User: The target is cytochrome c: MLAIAVALSLGAGGRTPAAPSPRDRALLERGRMLVAYGSCNDCHTPGWRESDAFPAARWMTGTAIGFRGPWGTIYPTNVRLRFQQSTESDWLHEIATRAGHPPMKWTDLRALGLDDRRAIYRFIRSLGPAGAPAPRDVPPGREPATPYYDVNPQPAG

The starting minibinder is: MESYEEARKIFREMFKKYRKGNFFALFSGDFSRKLFKLAISMPDEPGFKLYREFFREFMKSLRLRR

The predicted pose of the binder on its target:
Amino acid sequence: MLAIAVALSLGAGGRTPAAPSPRDRALLERGRMLVAYGSCNDCHTPGWRESDAFPAARWMTGTAIGFRGPWGTIYPTNVRLRFQQSTESDWLHEIATRAGHPPMKWTDLRALGLDDRRAIYRFIRSLGPAGAPAPRDVPPGREPATPYYDVNPQPAG
Amino acid sequence: MESYEEARKIFREMFKKYRKGNFFALFSGDFSRKLFKLAISMPDEPGFKLYREFFREFMKSLRLRR
Repeated sequence: MLAIAVALSLGAGGRTPAAPSPRDRALLERGRMLVAYGSCNDCHTPGWRESDAFPAARWMTGTAIGFRGPWGTIYPTNVRLRFQQSTESDWLHEIATRAGHPPMKWTDLRALGLDDRRAIYRFIRSLGPAGAPAPRDVPPGREPATPYYDVNPQPAG
Repeated sequence: MESYEEARKIFREMFKKYRKGNFFALFSGDFSRKLFKLAISMPDEPGFKLYREFFREFMKSLRLRR
């Protein structure tokens, strides 16, 4: 209704953020599509596999069910909390350098072009923080305290 | 056409191998990345459904321990 320019707010930054441009909105929608179609929710969103009608507000908070293999036990992280503590550059670097373990193969994300990698970060960042941290990874040889999926070793190949 | 139909053929062969009990080995290769590329190139289309189905079949092959 009324355009409001509040130029005198006290605090870091000190001004109202501009409304998203059409390009910014398109990038956020692309990120939403990539998260949904890339099956990120299957592991990172509790209950997703039972129903995929969850609103985006519930997405990507991680789970406390581990994946145990020769590498130890790893957990789907709470990406919404991680992205509050890391930058877009950190995310781009992770995609470029990490190998990962099944089912989270970071190398699959290298199929994305740069704008798509950014779109994922910006979409998840736009959801804001939610939930609690996932459990810490458990080293090989130690029994996890949580339920876990038992991931079979690969044949030599 | 190196496209959806080609990916469907490969995916059907993966389902056959799943019924033989070693779906994890196939998931660990380059196949998942190829399906992921297909998923992101065909929004609202069968590509993302194939990638999601591949992933769900992998998860079904895992045993949950309490």

Reply: All structures and outcomes here come from computation, not from experiment.

User: What's the binding outcome of p.Phe24Asp + p.Phe48Leu + p.Arg63Lys in the binder?

Reply: No meaningful shift is predicted, so the starting design remains the parent sequence. Binder Asp24 gives up phenylalanine's packing against target Pro102, while Leu48 still meets target Tyr37. Lys63 keeps the hydrogen bond to target Asp150, which joins the two backbones and needs no particular side chain.

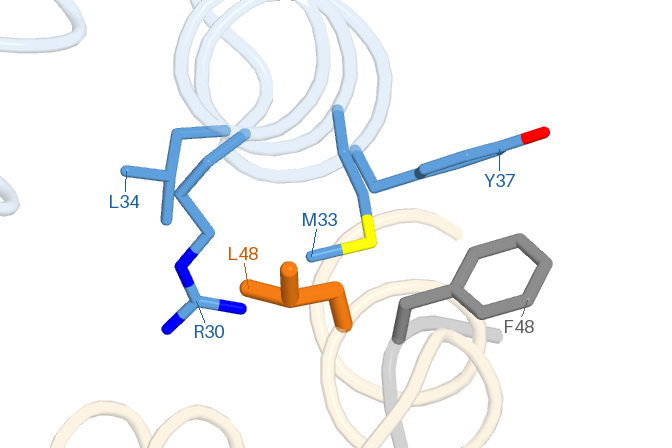
p.Phe48Leu, with the old side chain gray, the new one orange, and target residues including Leu34 and Tyr37 blue. Throughout, dashed lines are the polar contacts of just the one model drawn; only those that persist from model to model count as bonds in the text.

User: Is p.Phe48Trp + p.Tyr51Val + p.Arg65Glu + p.Arg66Ile an upgrade?

Reply: No, a large predicted downgrade. The variant cannot be placed reliably, so only the old contacts offer clues. Binder Arg65 forms a salt bridge with target Asp150, which glutamate might repel. Resizing binder residues 48 and 51 may also spoil their fit against target Tyr37 and Gly38.

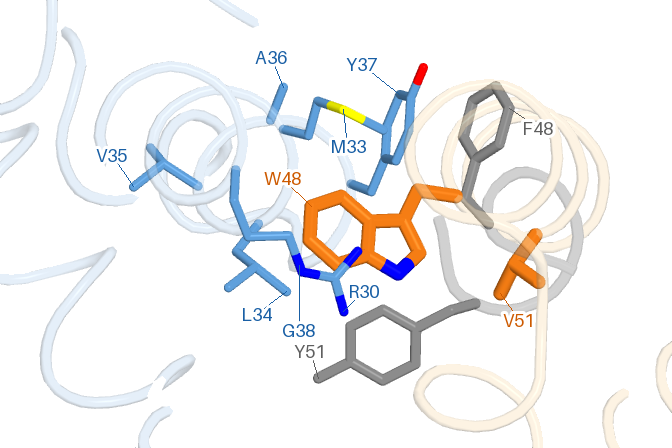
p.Phe48Trp + p.Tyr51Val, overlaid on the parent's pose near target Tyr37 and Gly38.

User: Will the target be bound less tightly after p.Phe36Leu + p.Phe48Leu + p.Arg56Met?

Reply: No, about equally tightly in the prediction. Both leucines preserve hydrophobic contact, binder Leu36 with target Ala111 and Leu112, and binder Leu48 with target Leu34 and Tyr37. Met56 loses the salt bridge to target Asp42, a loss that seems either minor or offset.

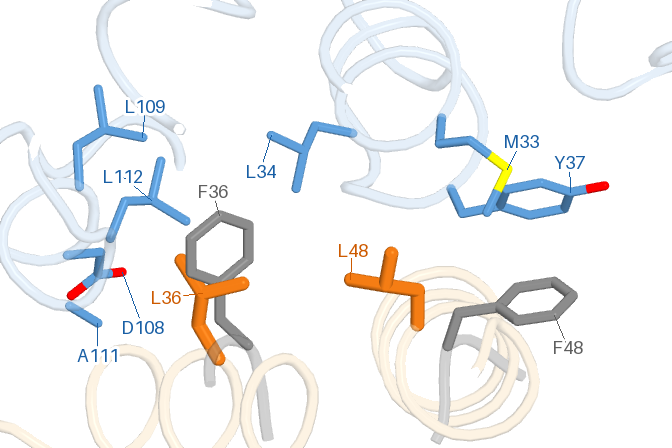
p.Phe36Leu + p.Phe48Leu beside target Leu34, Tyr37, Ala111 and Leu112.

User: Does p.Phe24Tyr + p.Ser32Gly + p.Phe48Glu + p.Arg56Ser reduce the binder's affinity?

Reply: Yes, predicted affinity decreases. Binder Gly32 loses serine's hydrogen bonds to target Lys105 and Asp108, and Ser56 loses the bridge to target Asp42. Tyr24 adds packing and Glu48 pairs with target Arg32, but the losses, perhaps with glycine loosening the helix, appear to outweigh those gains.

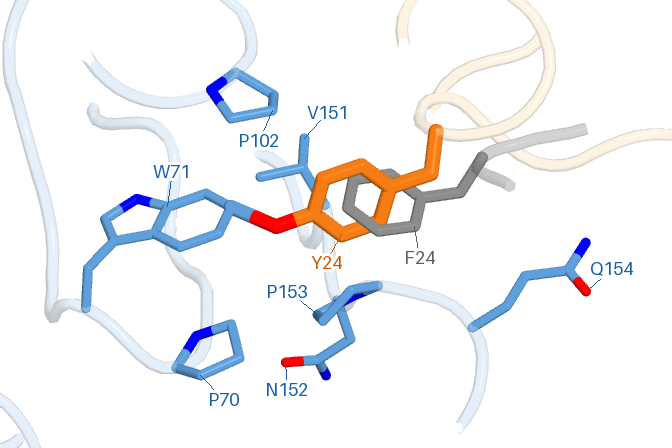
p.Phe24Tyr with target Trp71, Pro102 and Pro153.

User: What's the outcome of p.Gly29Tyr + p.Phe36Lys + p.Tyr51Ser + p.Met59Val?

Reply: A reduction in predicted binding, with no dependable model of the complex. In the parent sequence, Phe36 lies against target Asp108 and Leu112, Tyr51 against target Gly38, and Met59 against target Phe67. Charged or shorter replacements plausibly weaken this packing.

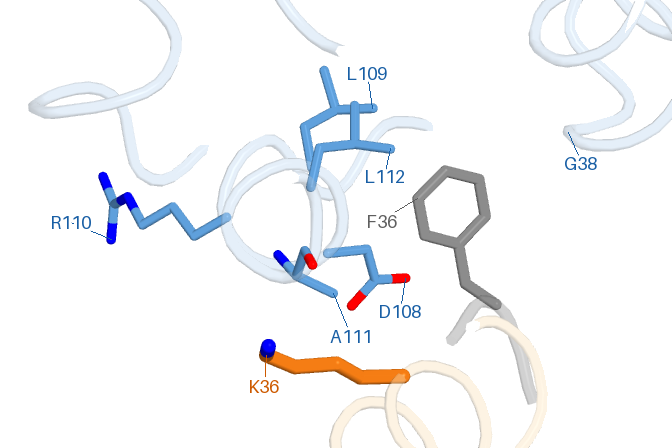
p.Phe36Lys, overlaid on the parent's pose near target Asp108 and Leu112.

User: Is p.Gly29Asp + p.Ser32Lys + p.Asp44Ile + p.Phe48Tyr an upgrade?

Reply: No, a computed downgrade, despite new salt bridges from binder Asp29 to target Lys105 and from binder Lys32 to target Asp108. Asp29 also sits near that negatively charged aspartate, and binder Arg56 loses its bridge to target Asp42. Repulsion and lost contacts may cost more than the new pairs provide.

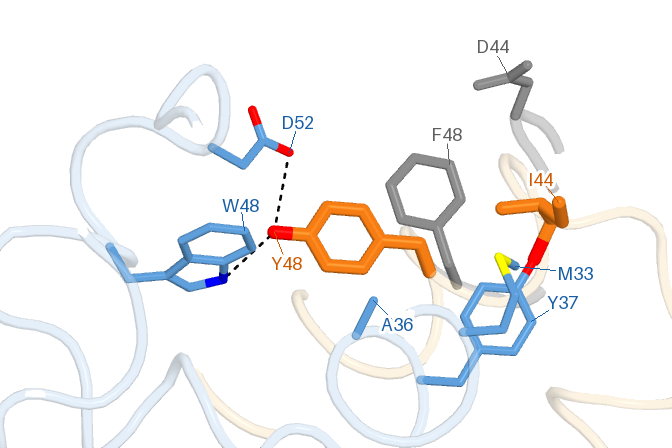
p.Phe48Tyr + p.Asp44Ile near target Met33 and Tyr37, with the parent overlaid on the new pose.

User: Will the target be bound less tightly after p.Phe24Tyr + p.Ala25Leu + p.Phe58Asp?

Reply: No, about equally tight binding is expected. Binder residue 24 moves from target Pro102 to the target stretch from Val151 to Gln154, hydrogen bonding to the glutamine, apparently an even trade. Binder residues 25 and 58 make no lasting contact before or after.

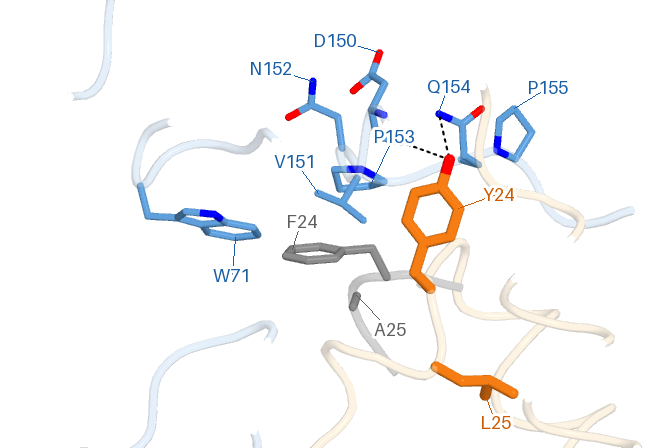
p.Phe24Tyr + p.Ala25Leu with target Val151, Asn152, Pro153 and Gln154.

User: Does p.Phe27Ile + p.Ala39Gly + p.Pro43Ala + p.Phe48Tyr reduce affinity?

Reply: Yes, modelled affinity falls. Binder Phe27 rests on target Pro102 and Pro103, good partners for an aromatic ring, whereas Ile27 only grazes that loop. Tyr48 gains a hydrogen bond to the backbone of target Ala36, but binder Phe36 loses its packing and Arg56 its salt bridge, so the damage may be spread out.

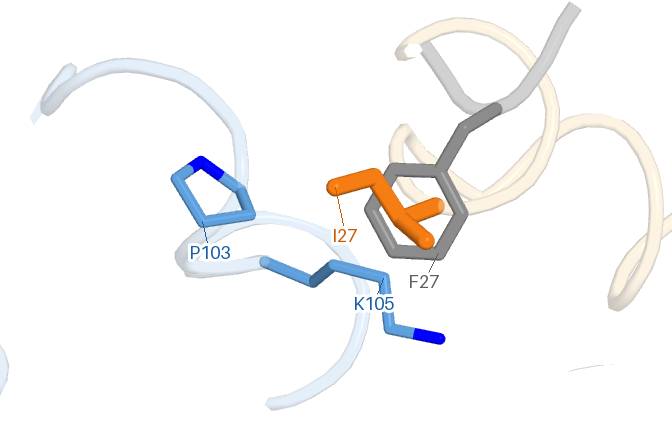
p.Phe27Ile near target Pro103 and Lys105, with the parent overlaid on the new pose.

User: What's the binding outcome of p.Ser28Asp + p.Phe36Arg + p.Asp44Phe + p.Arg63Leu?

Reply: A predicted reduction, and the binder's placement becomes uncertain. As in the fifth round, a positive charge replaces binder Phe36 beside hydrophobic target Leu112. That mismatch is a possible cause, but it cannot be separated from the accompanying substitutions.

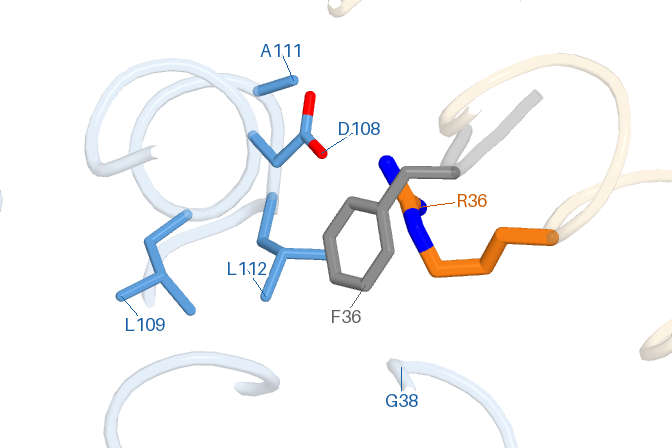
p.Phe36Arg with target Asp108, Ala111 and Leu112.

User: Is p.Arg33Glu + p.Lys37Glu + p.Arg56Tyr + p.Met59Val an upgrade?

Reply: No, it is modelled as a downgrade. Binder Glu33 largely loses arginine's contact with target Asp108, Tyr56 cannot form the salt bridge to target Asp42, and Val59 meets target Arg49 instead of Phe67. Removing positive charge near these aspartates and losing the aromatic neighbor could both contribute.

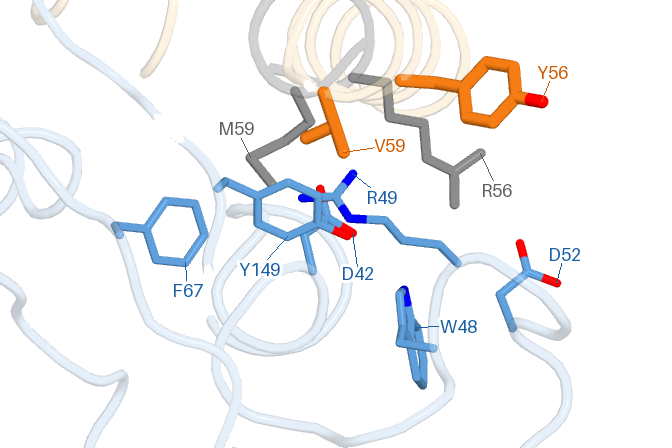
p.Met59Val + p.Arg56Tyr with target Asp42, Arg49 and Phe67.

User: Will the target be bound less tightly after p.Ser32Ala + p.Ile40Met + p.Phe55Val + p.Met59Leu?

Reply: No, about as tightly, by prediction. Binder Ala32 loses serine's hydrogen bonds, and Val55 falls short of target Cys43. Possibly in compensation, Met40 extends to target Tyr37 and Gly38, while Leu59 keeps target Phe67 and adds its neighbors Cys43 and Arg49.

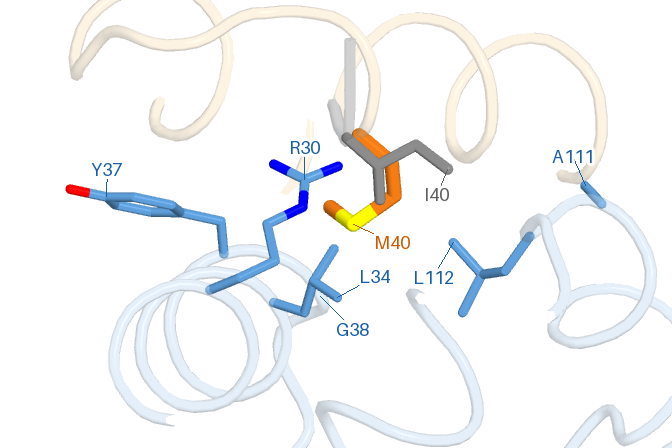
p.Ile40Met with target Leu34, Tyr37, Gly38 and Leu112.

User: Does p.Asn22Ala + p.Phe27Trp + p.Phe36Ala reduce affinity?

Reply: No, computed affinity seems steady, and the parent sequence is still the starting one. Binder Trp27 keeps a ring against target Pro102 and reaches target His101, while residue 22 stays out of contact. Ala36 gives up most of phenylalanine's packing, suggesting that a large ring is dispensable there, at least in this combination.

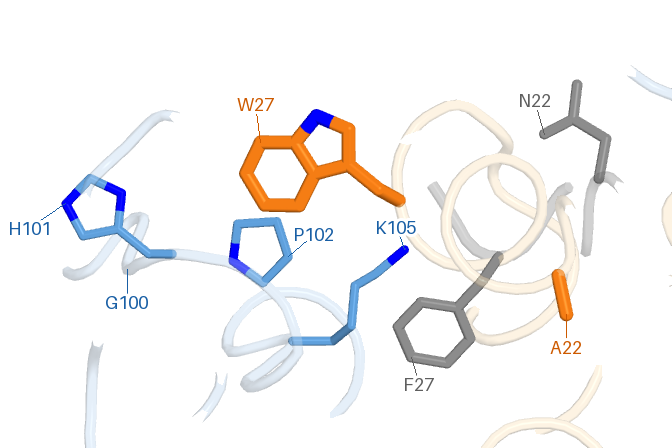
p.Phe27Trp + p.Asn22Ala near target His101 and Pro102, with the parent overlaid on the new pose.

User: What's the binding outcome of p.Phe23Ile + p.Ala39Val + p.Arg52His?

Reply: A large predicted improvement, and this becomes the parent sequence. Binder Phe23 has no stable contact, but Ile23 nestles against target Pro70, Trp71, Asn152 and Pro153, a largely nonpolar patch suited to its branched side chain. His52 trades a salt bridge with target Asp52 for a hydrogen bond to target Ser39, and Val39 stays out of contact.

Elsewhere, binder Tyr18 gains a hydrogen bond to the backbone of target Val151 and binder Asp44 pairs with target Arg30, though Arg56 loses its bridge. The new loop packing is an appealing explanation, but no substitution is tested alone.

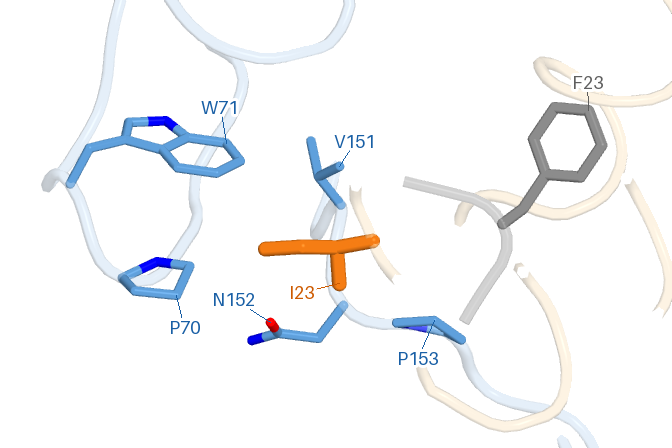
p.Phe23Ile near target Pro70, Trp71 and Pro153, with the previous parent overlaid on the new pose.

User: Is p.Phe36Lys + p.Phe48Lys + p.Leu62Met + p.Arg66Tyr an upgrade?

Reply: No, a predicted downgrade from the new parent sequence. Binder Lys36 loses packing with target Asp108 and Leu112, and Lys48 with target Met33 and Leu34. The bridge to target Arg30 also disappears. Met62 adds contact with target Asp150 and Val151, apparently too little to offset putting charges on hydrophobic surfaces.

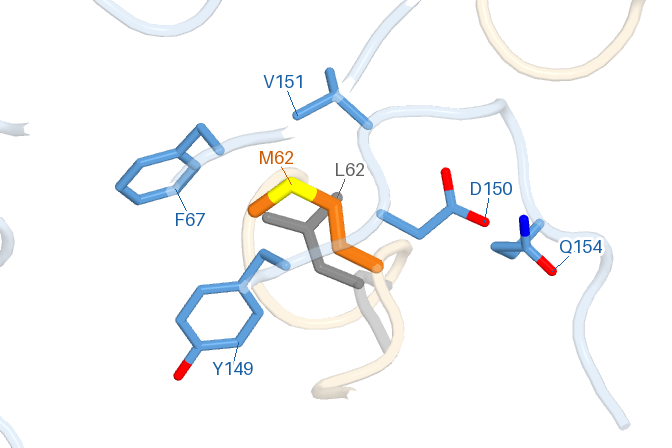
p.Leu62Met with target Phe67, Tyr149, Asp150 and Val151.

User: Will the target be bound less tightly after p.Phe36Leu + p.Phe48Leu + p.Met59Leu + p.Leu64Phe?

Reply: No, more tightly according to the prediction, and all four carry forward. Binder Leu48 retains target Met33, Leu34 and Tyr37, and Leu36 retains target Asp108 and Ala111 but not Leu112. Leu59 shifts from target Arg49 and Phe67 to Asp42 and Cys43. Phe64 keeps target Tyr149 and exchanges Tyr148 for Pro147. Binder Phe55 and Arg65 lose some interactions, so the contacts do not clearly explain the gain.

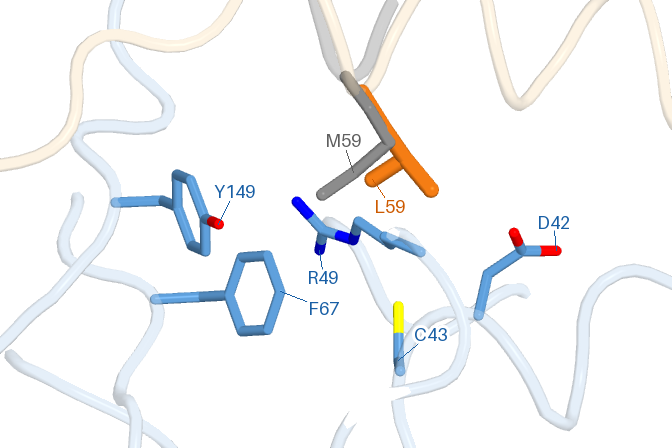
p.Met59Leu with target Asp42, Cys43, Arg49 and Phe67.

User: Does p.Ile40Met + p.Asp44Ser + p.His52Arg + p.Arg63Pro reduce affinity?

Reply: No, predicted affinity increases, making this the parent sequence. Binder Arg52 gives up histidine's hydrogen bond to target Asp42 but restores the salt bridge to target Asp52. Pro63 keeps the backbone hydrogen bond to target Asp150 and adds packing there, perhaps also stiffening the binder's tail. Ser44 holds target Arg30 by a hydrogen bond in place of a salt bridge, while residue 40 only brushes the target either way.

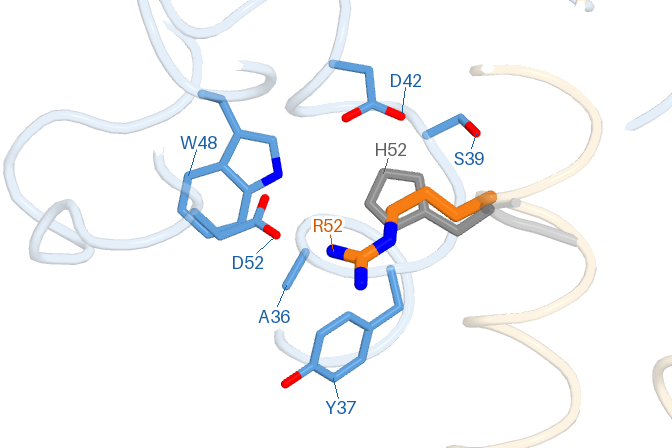
p.His52Arg with target Tyr37, Asp42 and Asp52.

User: What's the binding outcome of p.Leu36Ser + p.Arg52Leu + p.Phe58Leu + p.Leu62Lys?

Reply: A large predicted reduction, without a trustworthy structure, so the parent sequence stays. Binder Leu52 cannot form a salt bridge with target Asp52, and Lys62 brings charge where leucine lies against target Phe67, Tyr149 and Val151. Ser36 may also weaken packing at target Ala111, and Leu58 at target Pro103.

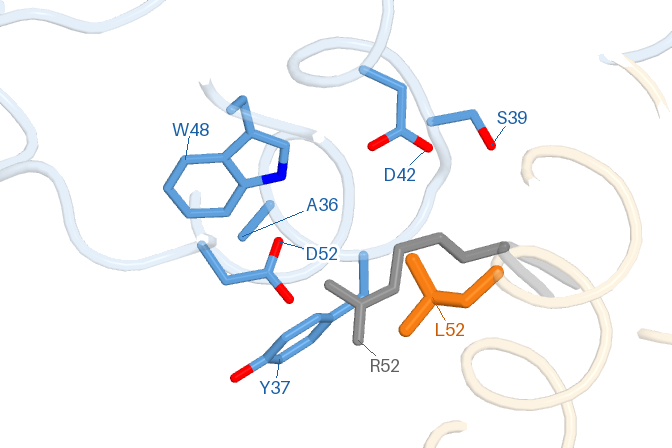
p.Arg52Leu, overlaid on the parent's pose near target Tyr37, Asp42 and Asp52.

User: Which design comes out best overall?

Reply: The one from round sixteen, predicted to bind far better than the start. It carries p.Phe23Ile + p.Phe36Leu + p.Ala39Val + p.Ile40Met + p.Asp44Ser + p.Phe48Leu + p.Met59Leu + p.Arg63Pro + p.Leu64Phe, with residue 52 back to arginine.

Its sequence is: MESYEEARKIFREMFKKYRKGNIFALFSGDFSRKLLKLVMSMPSEPGLKLYREFFREFLKSLPFRR

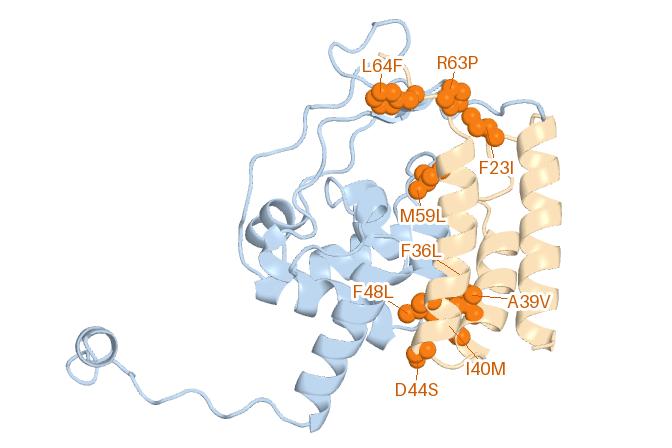
The final complex, with the target pale blue, the binder pale orange, and side chains that differ from the start as orange spheres.

User: What does this target want from a binder?

Reply: The predictions favor nonpolar packing across several patches. Binder Ile23 and the aromatic rings at 24 and 27 cover the target's loops around Trp71, Pro102 and Pro153. Leucine suits binder position 36 by target Ala111, 48 by target Leu34 and Tyr37, and 59 and 62 by target Phe67.

Polar contacts complete the modelled interface. Binder Arg52 and Arg56 pair with target Asp52 and Asp42, while the hydroxyls of binder Ser32 and Tyr51 meet target Asp108. Binder Tyr18 hydrogen bonds to the target backbone at Val151 and Asn152. In the binder's tail, Pro63 and Arg65 form backbone bonds with the target strand at Asp150 and Tyr148, with binder Phe64 packing between them.

Because substitutions always come in groups, the warnings are inferences. The predictions favor avoiding lysine, arginine or serine at binder position 36, charges or rings larger than phenylalanine's at 48, valine at 59, lysine at 62, and acidic side chains near target Asp108 or Asp150.